User: The target is a WD40 repeat domain-containing protein from Actinomadura madurae, possibly a single domain of it, and the binder is a nanobody. How does the starting design sit?

Target: MGPAPPPPGRRLRGHAAEIRAIAFSPSGRRLATAGLDRTVVVWDAARRSKWAVLTGHSDVVLGLDFSRDDRTLLSSGGDQTITAWDLDLRRAAATVSALR

Starting nanobody: QVQLQESGGGLVQAGGSLRLSCAASGSLRRLNYMGWYRQAPGKEREQVAGIFIHDFPIYADSVKGRFTISRDNDTVYLQMNSLKPEDTAVYYCAAQEYRNSGGPKPYYYWGQGTQVTVSS

A model of the two together, with the target as the first chain:
Amino acid sequence: MGPAPPPPGRRLRGHAAEIRAIAFSPSGRRLATAGLDRTVVVWDAARRSKWAVLTGHSDVVLGLDFSRDDRTLLSSGGDQTITAWDLDLRRAAATVSALR
Amino acid sequence: QVQLQESGGGLVQAGGSLRLSCAASGSLRRLNYMGWYRQAPGKEREQVAGIFIHDFPIYADSVKGRFTISRDNDTVYLQMNSLKPEDTAVYYCAAQEYRNSGGPKPYYYWGQGTQVTVSS
């Protein structure tokens, strides 16, 4: 009896805890995931590999939104912030208080 | 030192429109965020709209579809349509400059505010 095939989601694993938000970039080139481990992972969709790991939220990440041109990702968290990530530089550009 | 100057506030009838402007000066670095907050008497200051690097806008739910934020270099505009009496507040411009020290806390420059009054 041969070994079982690997689980279907293995190539997208990159979080230490439950995922609470998922978004595709408008071009389809990127996938972003985030959740309880307070990180945002951006994946190269074609290569099925991590493209960037974005840290800075101090609580769960609950929302993700890509700009239309694929150059900016917004993340919102339980820390009451919205962080804009510059995807050209793969780092935070600004963090502001979340909307109430 | 970044300085922010708001303009465009005033008195308008419900259903009317106003356009707020905020010009930034004195920035040594690119402003990564510009936005608008408002505070009505007896209420907490709340975010209205903002625009991030690469022209990515955000809006409070209460203003979506009525307000449009836009940016031309270091000047931000807020087009406010279909105004309601509950939009009455002092509107403050805010901006965030990129900071090399990279702390997690946001840092803002604030304008002095402009009054918007919407009569019923």

Expert: Every verdict on binding here, like every structure, is computed rather than measured. Numbering runs sequentially along each chain, without an antibody scheme, and residues belong to the binder unless marked as the target's.

In CDR2, Phe52 lies on a hydrophobic patch of target Leu74, Ile82, Ala84, Ala94 and Val96, with Phe56 on the adjoining surface. His54 rests against target Arg71, and the Ile53 backbone hydrogen-bonds to target Thr72. Asn32 and Tyr33 in CDR1 join Gln96, Tyr98, Pro106 and Tyr108 in CDR3 along the target strand from Arg91 to Ser97. Each step modifies the incumbent, the best design so far.

User: What does p.Tyr59Val/p.Tyr98Trp do?

Expert: Tyr59 in CDR2 has no consistent target contact, while Tyr98 hydrogen-bonds to target Arg91. The pair comes out behind in the prediction and is dropped. No reliable pose emerges. Tryptophan lacks tyrosine's hydroxyl, which may matter, but either mutation could be responsible.

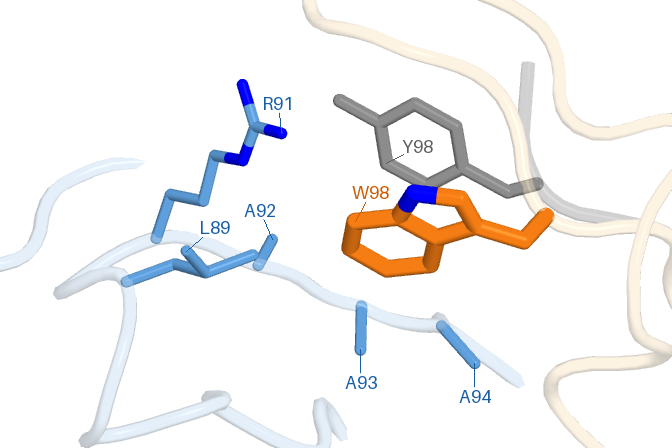
The p.Tyr98Trp variant is laid onto the earlier pose, with the old side chain gray, the new one orange, and target Leu89 and Arg91 to Ala94 blue. The close-ups each come from a single predicted structure, whose polar contacts are dashed; the text goes by what most predictions agree on, which may be fewer bonds.

User: And p.Tyr33Arg/p.Phe56Trp?

Expert: Tyr33 touches target Val96, and Phe56 covers target Asp65, Phe66, Ser67, Thr72 and Leu74. The calculation disfavors this step, so the starting design stays. The variant's placement is uncertain; a charge beside valine or an oversized ring might be the cause.

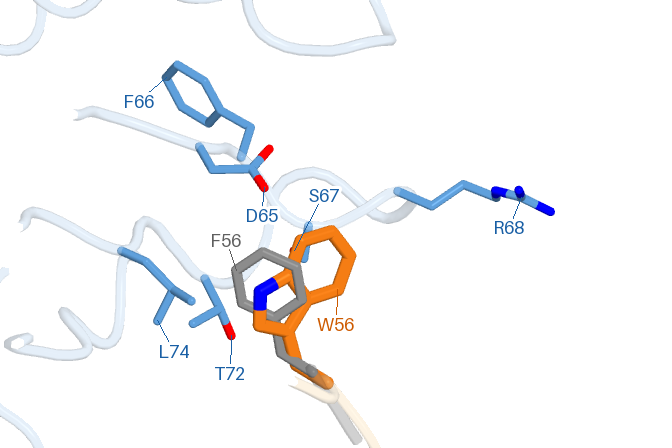
The p.Phe56Trp variant is overlaid on the earlier pose near target Asp65 to Arg68, Thr72 and Leu74.

User: What about p.Leu31Phe?

Expert: Leu31 in CDR1 makes no lasting contact with the target. The mutation comes out far ahead in the prediction and joins the incumbent. Phe31 makes no such contact either, but His54 gains a hydrogen bond to the target Arg71 backbone and Ile58 meets target Leu99. Tyr98 and Tyr108 lose their hydrogen bonds to target Arg91 and Ser97, respectively. The larger ring may act indirectly, changing how the loops settle.

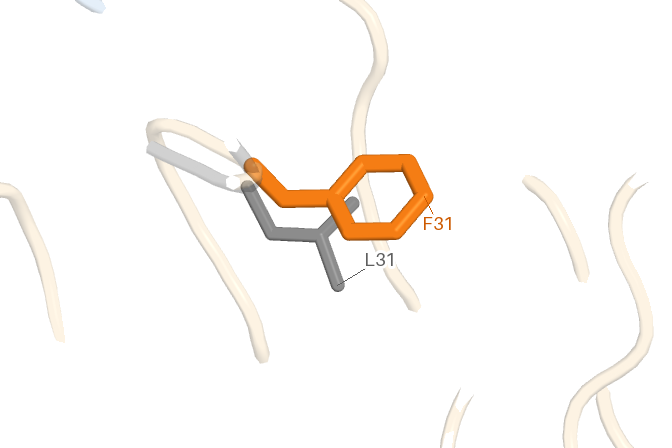
The p.Leu31Phe site is shown, with no target residue near enough to draw.

User: How does p.Pro104Ile fare?

Expert: Pro104 in CDR3 has no regular target partner. The prediction is essentially level, and proline stays. Isoleucine finds no partner either, so its hydrophobic surface apparently goes unused.

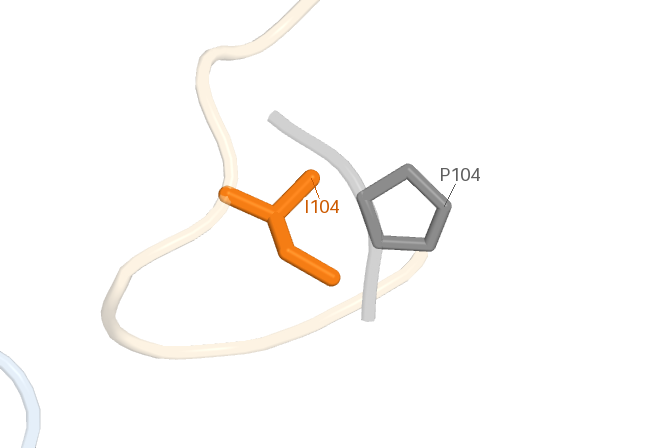
For p.Pro104Ile, the old binder is laid onto the new pose, with no target residue in range.

User: What happens with p.Tyr98Leu/p.Arg99Leu?

Expert: Tyr98 now lies across target Ala92, Ala93 and Ala94, while Arg99 holds no stable contact. This step is expected to hurt greatly and is discarded. It yields no dependable pose, and the pair alone cannot show which mutation matters.

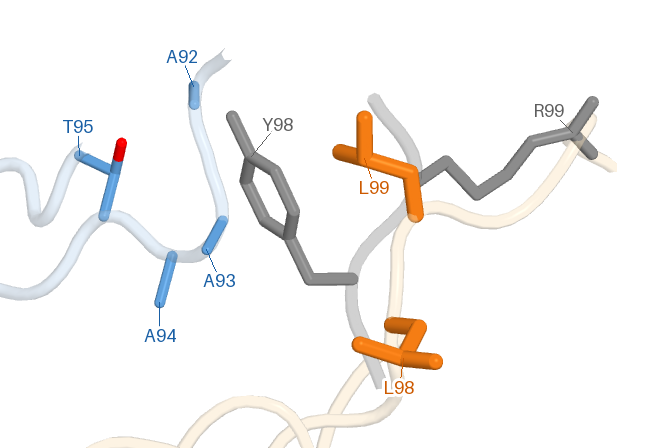
The p.Tyr98Leu/p.Arg99Leu variant is placed on the earlier pose beside target Ala92 to Thr95.

User: And p.Tyr98Phe/p.Asn100Arg/p.Pro106Phe?

Expert: Tyr98 covers those same alanines, Asn100 grazes target Arg91, and Pro106 brushes target Thr95. The combination is strongly disfavored by the calculation, leaving the incumbent in place. Its pose is unresolved. Arg100 might repel target Arg91, though that effect is not isolated.

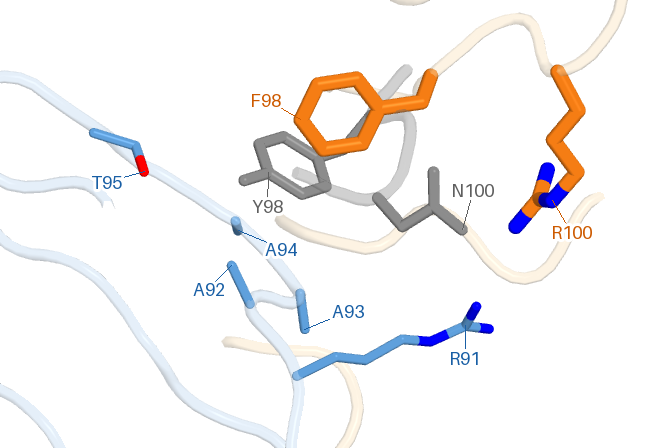
The p.Tyr98Phe/p.Asn100Arg mutations appear on the earlier pose with target Arg91 to Thr95.

User: What comes of p.Phe52Pro/p.Phe56Trp/p.Tyr98Phe?

Expert: Phe52 occupies the hydrophobic patch, Phe56 the surface around target Phe66, and Tyr98 the target alanines. The variant falls far behind in the prediction and is set aside. No convincing complex forms. Proline removes an aromatic ring and constrains the backbone, which could distort CDR2, but the other mutations may contribute.

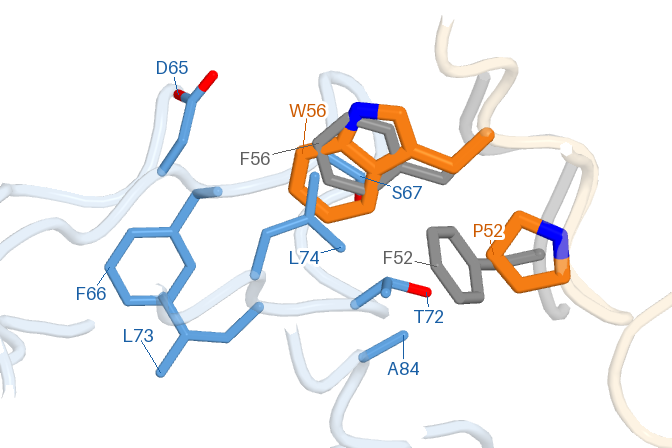
The p.Phe52Pro/p.Phe56Trp mutations are shown with target Asp65 to Ser67, Thr72 to Leu74, and Ala84.

User: What does p.Glu97Leu change?

Expert: Glu97 in CDR3 does not consistently touch the target. Replacing it is expected to hurt, so glutamate remains. Leu97 also lacks a partner. Tyr108 regains its bond to the target Ser97 backbone, but His54 loses its hydrogen bonds to target Arg71 and Thr72. This suggests that a CDR3 mutation can shift the binder at CDR2's expense.

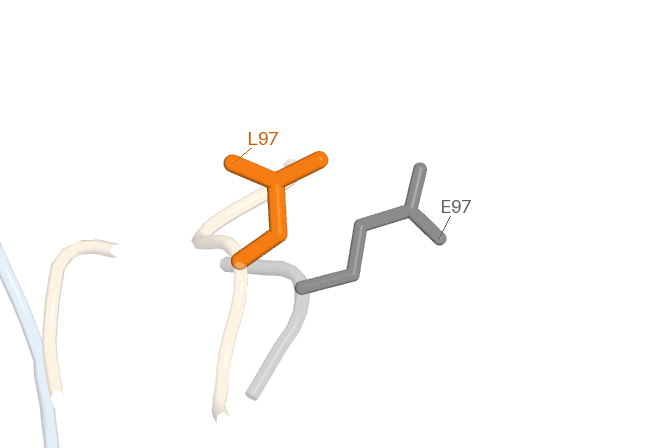
The p.Glu97Leu site is shown without any nearby target residue.

User: What about p.Arg99Leu alone?

Expert: Arg99 has no persistent target contact. The calculation heavily disfavors leucine, and arginine is kept. There is no trustworthy pose, and the contacts do not explain why; arginine may support the loop's shape.

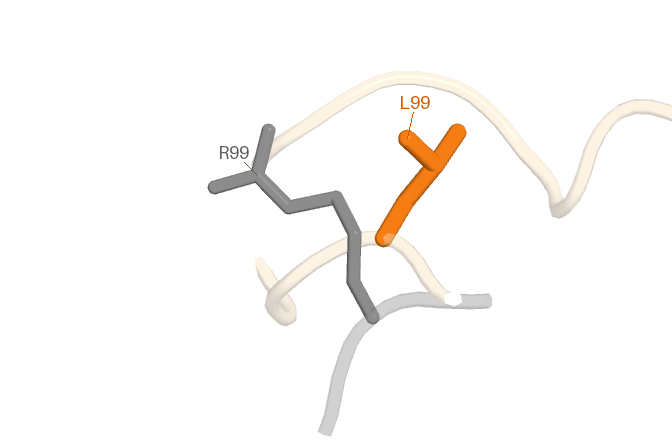
The p.Arg99Leu variant is overlaid on the earlier pose, with no target residue close by.

User: And p.Glu97Asp/p.Arg99Ser/p.Tyr108Lys?

Expert: Of these, only Tyr108 steadily touches the target, at Val96. This step comes out far behind in the prediction and is not kept. Its placement is unclear. Lysine may suit valine poorly, but losing Arg99 could also account for the result.

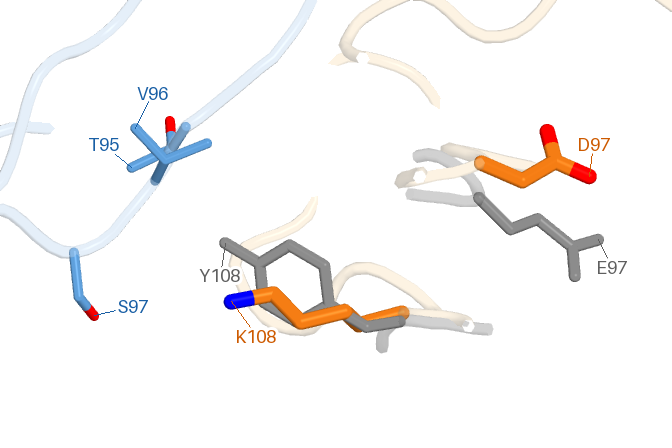
The p.Glu97Asp/p.Tyr108Lys mutations are shown with target Thr95, Val96 and Ser97.

User: How does p.Tyr98Leu do by itself?

Expert: Tyr98 rests on target Ala92 to Ala94. Leucine is expected to hurt severely, so tyrosine stays. No reliable pose remains. Small alanines leave a shallow surface that probably suits a flat ring better than a branched chain. Each half of p.Tyr98Leu/p.Arg99Leu therefore carries a large predicted cost alone.

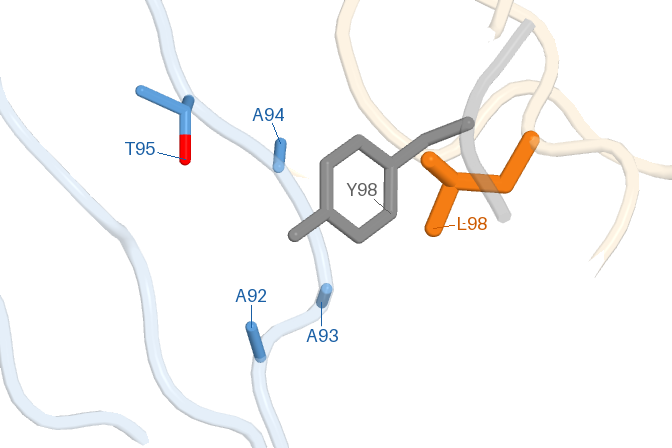
The p.Tyr98Leu variant is laid onto the earlier pose by target Ala92 to Thr95.

User: What happens with p.Asn32Gly/p.Asn100Asp/p.Lys105Gly?

Expert: Asn32 touches target Ala93 and hydrogen-bonds to its backbone, Asn100 skims target Arg91, and Lys105 has no regular partner. The calculation favors this variant, which becomes the incumbent. Gly32 only grazes target Ala93 and Ala94, but Asp100 forms a salt bridge with target Arg91. Tyr98 now touches and hydrogen-bonds to target Asp86, and Arg99 meets target Ala92. Charge pairing plausibly contributes, though the glycines may also let the loops settle.

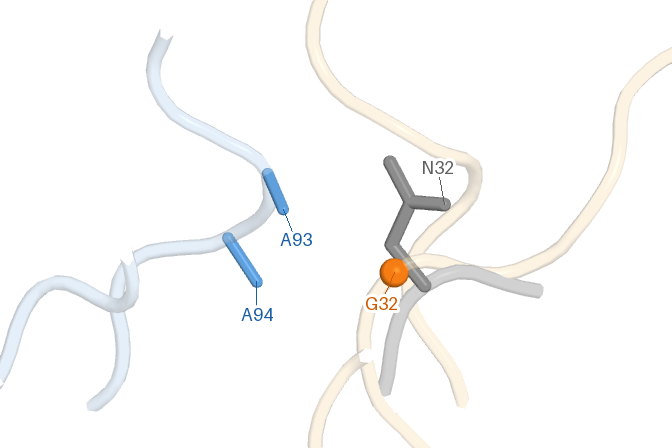
The p.Asn32Gly mutation is shown beside target Ala93 and Ala94.

User: And p.Pro106Glu?

Expert: Pro106 now sits against target Thr95. Glutamate comes out ahead in the prediction and is carried forward. It has no steady partner itself, but Pro104 reaches target Ala92 and the Asp100 backbone hydrogen-bonds to target Arg91. Arg99 loses its contacts with target Ala92 and Ala93, and Arg30 approaches the like-charged target Arg91. Removing proline's constraint may let CDR3 rearrange enough to outweigh those costs.

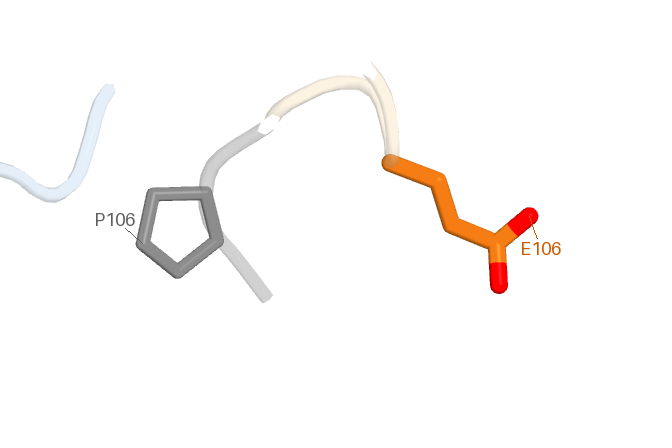
For p.Pro106Glu, the old binder is overlaid on the new pose, with no target residue close enough to draw.

User: What does p.Phe52Met/p.Tyr108Phe do?

Expert: Phe52 spans the hydrophobic patch, while Tyr108 only brushes target Val96. The pair is expected to help, and both enter the incumbent. Met52 covers less, touching target Leu74 and Ala84, while Phe108 settles against target Val96. In the framework, Gln47 hydrogen-bonds to the target Ser97 backbone, and Asp61 pairs backbone to backbone with target Arg100. The binder may sit more snugly along the target's tail, but neither mutation can be credited alone.

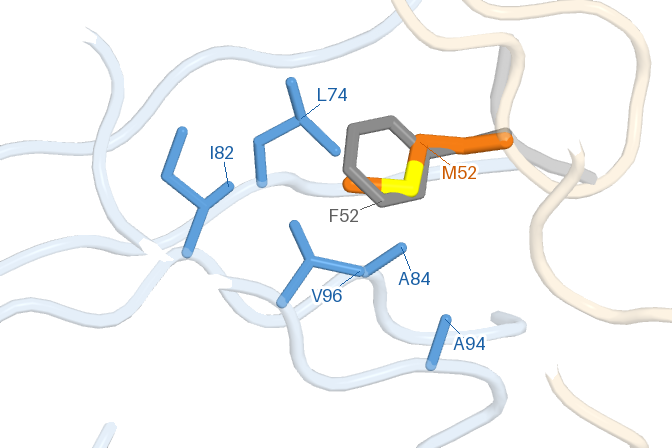
The p.Phe52Met mutation is shown among target Leu74, Ile82, Ala84, Ala94 and Val96.

User: What about p.Tyr33Gly/p.Met52Phe/p.Tyr98Arg?

Expert: Tyr33 touches target Val96, and Met52 meets target Leu74 and Ala84. Tyr98 lies against target Asp86, Arg91 and Ala93, hydrogen-bonding to the charged pair. The prediction puts this variant far behind, so the incumbent holds. Its pose is uncertain. Since earlier incumbents carry Phe52, the lost tyrosines are the likelier cause.

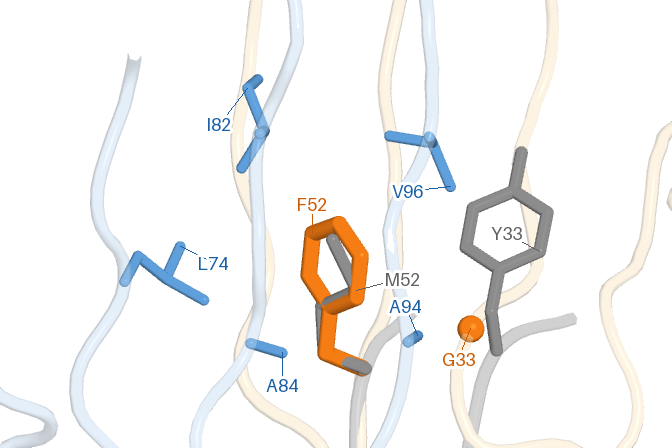
The p.Tyr33Gly/p.Met52Phe mutations appear with target Leu74, Ile82, Ala84, Ala94 and Val96.

User: How does p.Asp100Gln fare?

Expert: Asp100 hydrogen-bonds through its backbone to target Arg91. Glutamine is strongly disfavored by the calculation and is dropped. Gln100 keeps no stable target contact, and Tyr98 also loses its bond to target Arg91. A short, negative side chain probably helps hold this loop near the arginine.

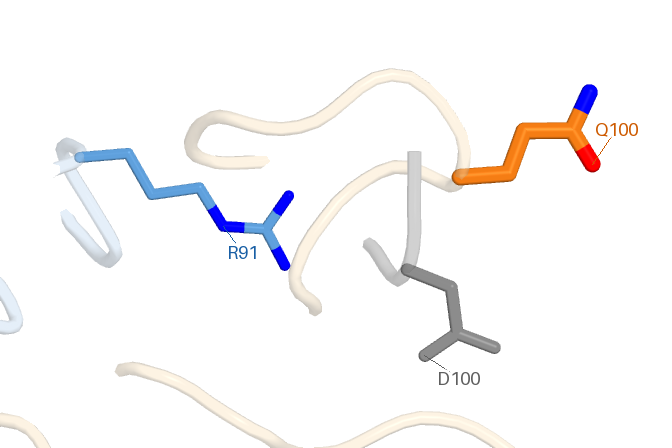
The p.Asp100Gln mutation is shown with target Arg91.

User: And p.Tyr33Met?

Expert: Tyr33 leans on target Val96. Methionine comes out behind in the prediction, so tyrosine remains. Met33 keeps that contact and Met52 joins it, while His54 touches target Asp86 and Glu44 forms a salt bridge with target Arg100. However, Gln47, Ile58 and Asp61 lose their respective contacts with target Ser97, Leu99 and Arg100. The rigid ring may help align the binder with that tail.

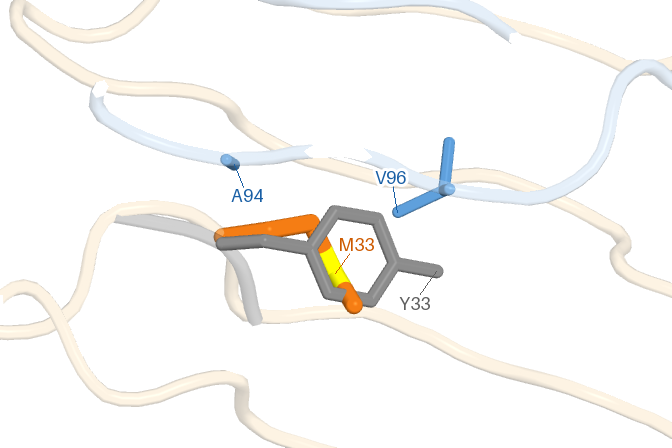
The p.Tyr33Met mutation is shown beside target Ala94 and Val96.

User: What comes of p.Tyr59Leu?

Expert: Tyr59 just reaches target Leu99. The calculation finds little difference, and the incumbent is unchanged. Leu59 makes the same glancing contact, suggesting that the ring adds little here.

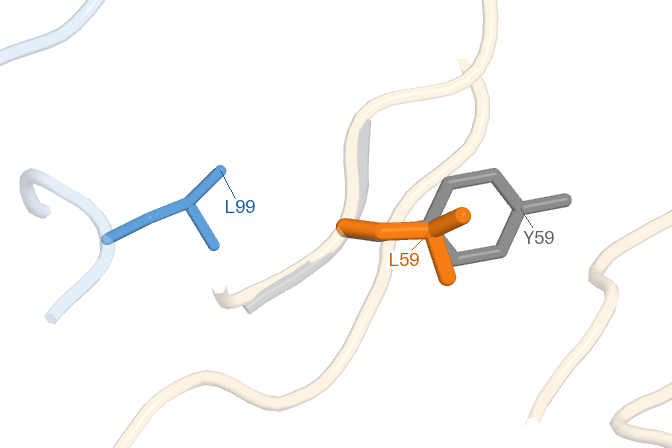
The p.Tyr59Leu mutation is shown near target Leu99.

User: What does p.Phe56His do?

Expert: Phe56 still covers target Asp65, Phe66, Ser67, Thr72 and Leu74. Histidine is expected to hurt greatly, and phenylalanine stays. The variant has no dependable placement. A smaller, more polar ring probably covers this surface poorly.

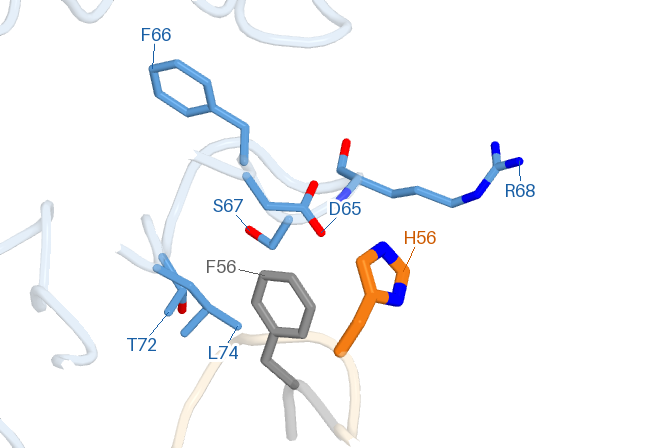
The p.Phe56His variant is laid onto the earlier pose by target Asp65 to Arg68, Thr72 and Leu74.

User: Which design leads overall?

Expert: The incumbent carrying p.Leu31Phe/p.Asn32Gly/p.Phe52Met/p.Asn100Asp/p.Lys105Gly/p.Pro106Glu/p.Tyr108Phe comes out far ahead of the start in the prediction, with a confidently modelled interface.

Final nanobody: QVQLQESGGGLVQAGGSLRLSCAASGSLRRFGYMGWYRQAPGKEREQVAGIMIHDFPIYADSVKGRFTISRDNDTVYLQMNSLKPEDTAVYYCAAQEYRDSGGPGEYFYWGQGTQVTVSS

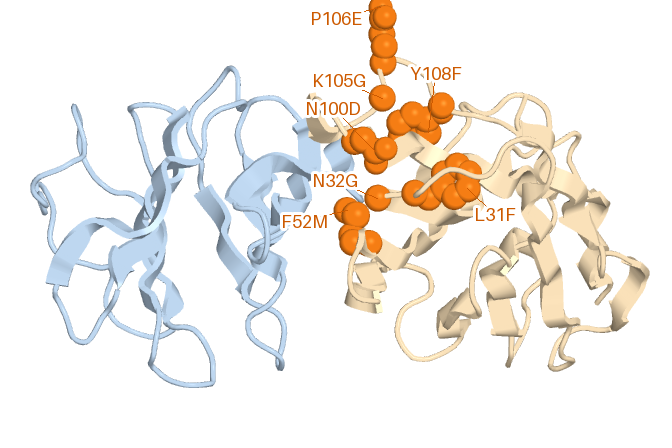
The final complex shows the target in pale blue and the binder in pale orange, with side chains that differ from the start as orange spheres.

User: What does this target want from a binder?

Expert: The predictions favor hydrophobic cover of the target's strands, bordered by hydrogen bonds. In CDR2, that means phenylalanine at 56 and a nonpolar side chain such as methionine at 52 around target Leu74, with Ile53 and His54 bonding to target Thr72 and Arg71. Aromatic rings at 33 and 108 suit target Val96, while Gln47, Ile58 and Asp61 hold the target's tail.

In CDR3, they favor tyrosine at 98, bridging target Asp86 and Arg91, and a short acid at 100 near that arginine. Gln96 bonds to the target Thr95 backbone, and Pro104 covers the target alanines. Phe31, Glu97, Arg99 and Glu106 are also preferred despite lacking steady target contacts in the final design, so such positions cannot be assumed free to change.

The predictions argue against histidine at 56, methionine at 33, glutamine at 100 and leucine at 97, 98 or 99, each disfavored alone. Proline at 52, tryptophan at 56 and positive charges at 33, 98, 100 or 108 are also suspect, though that evidence comes only from combined mutations.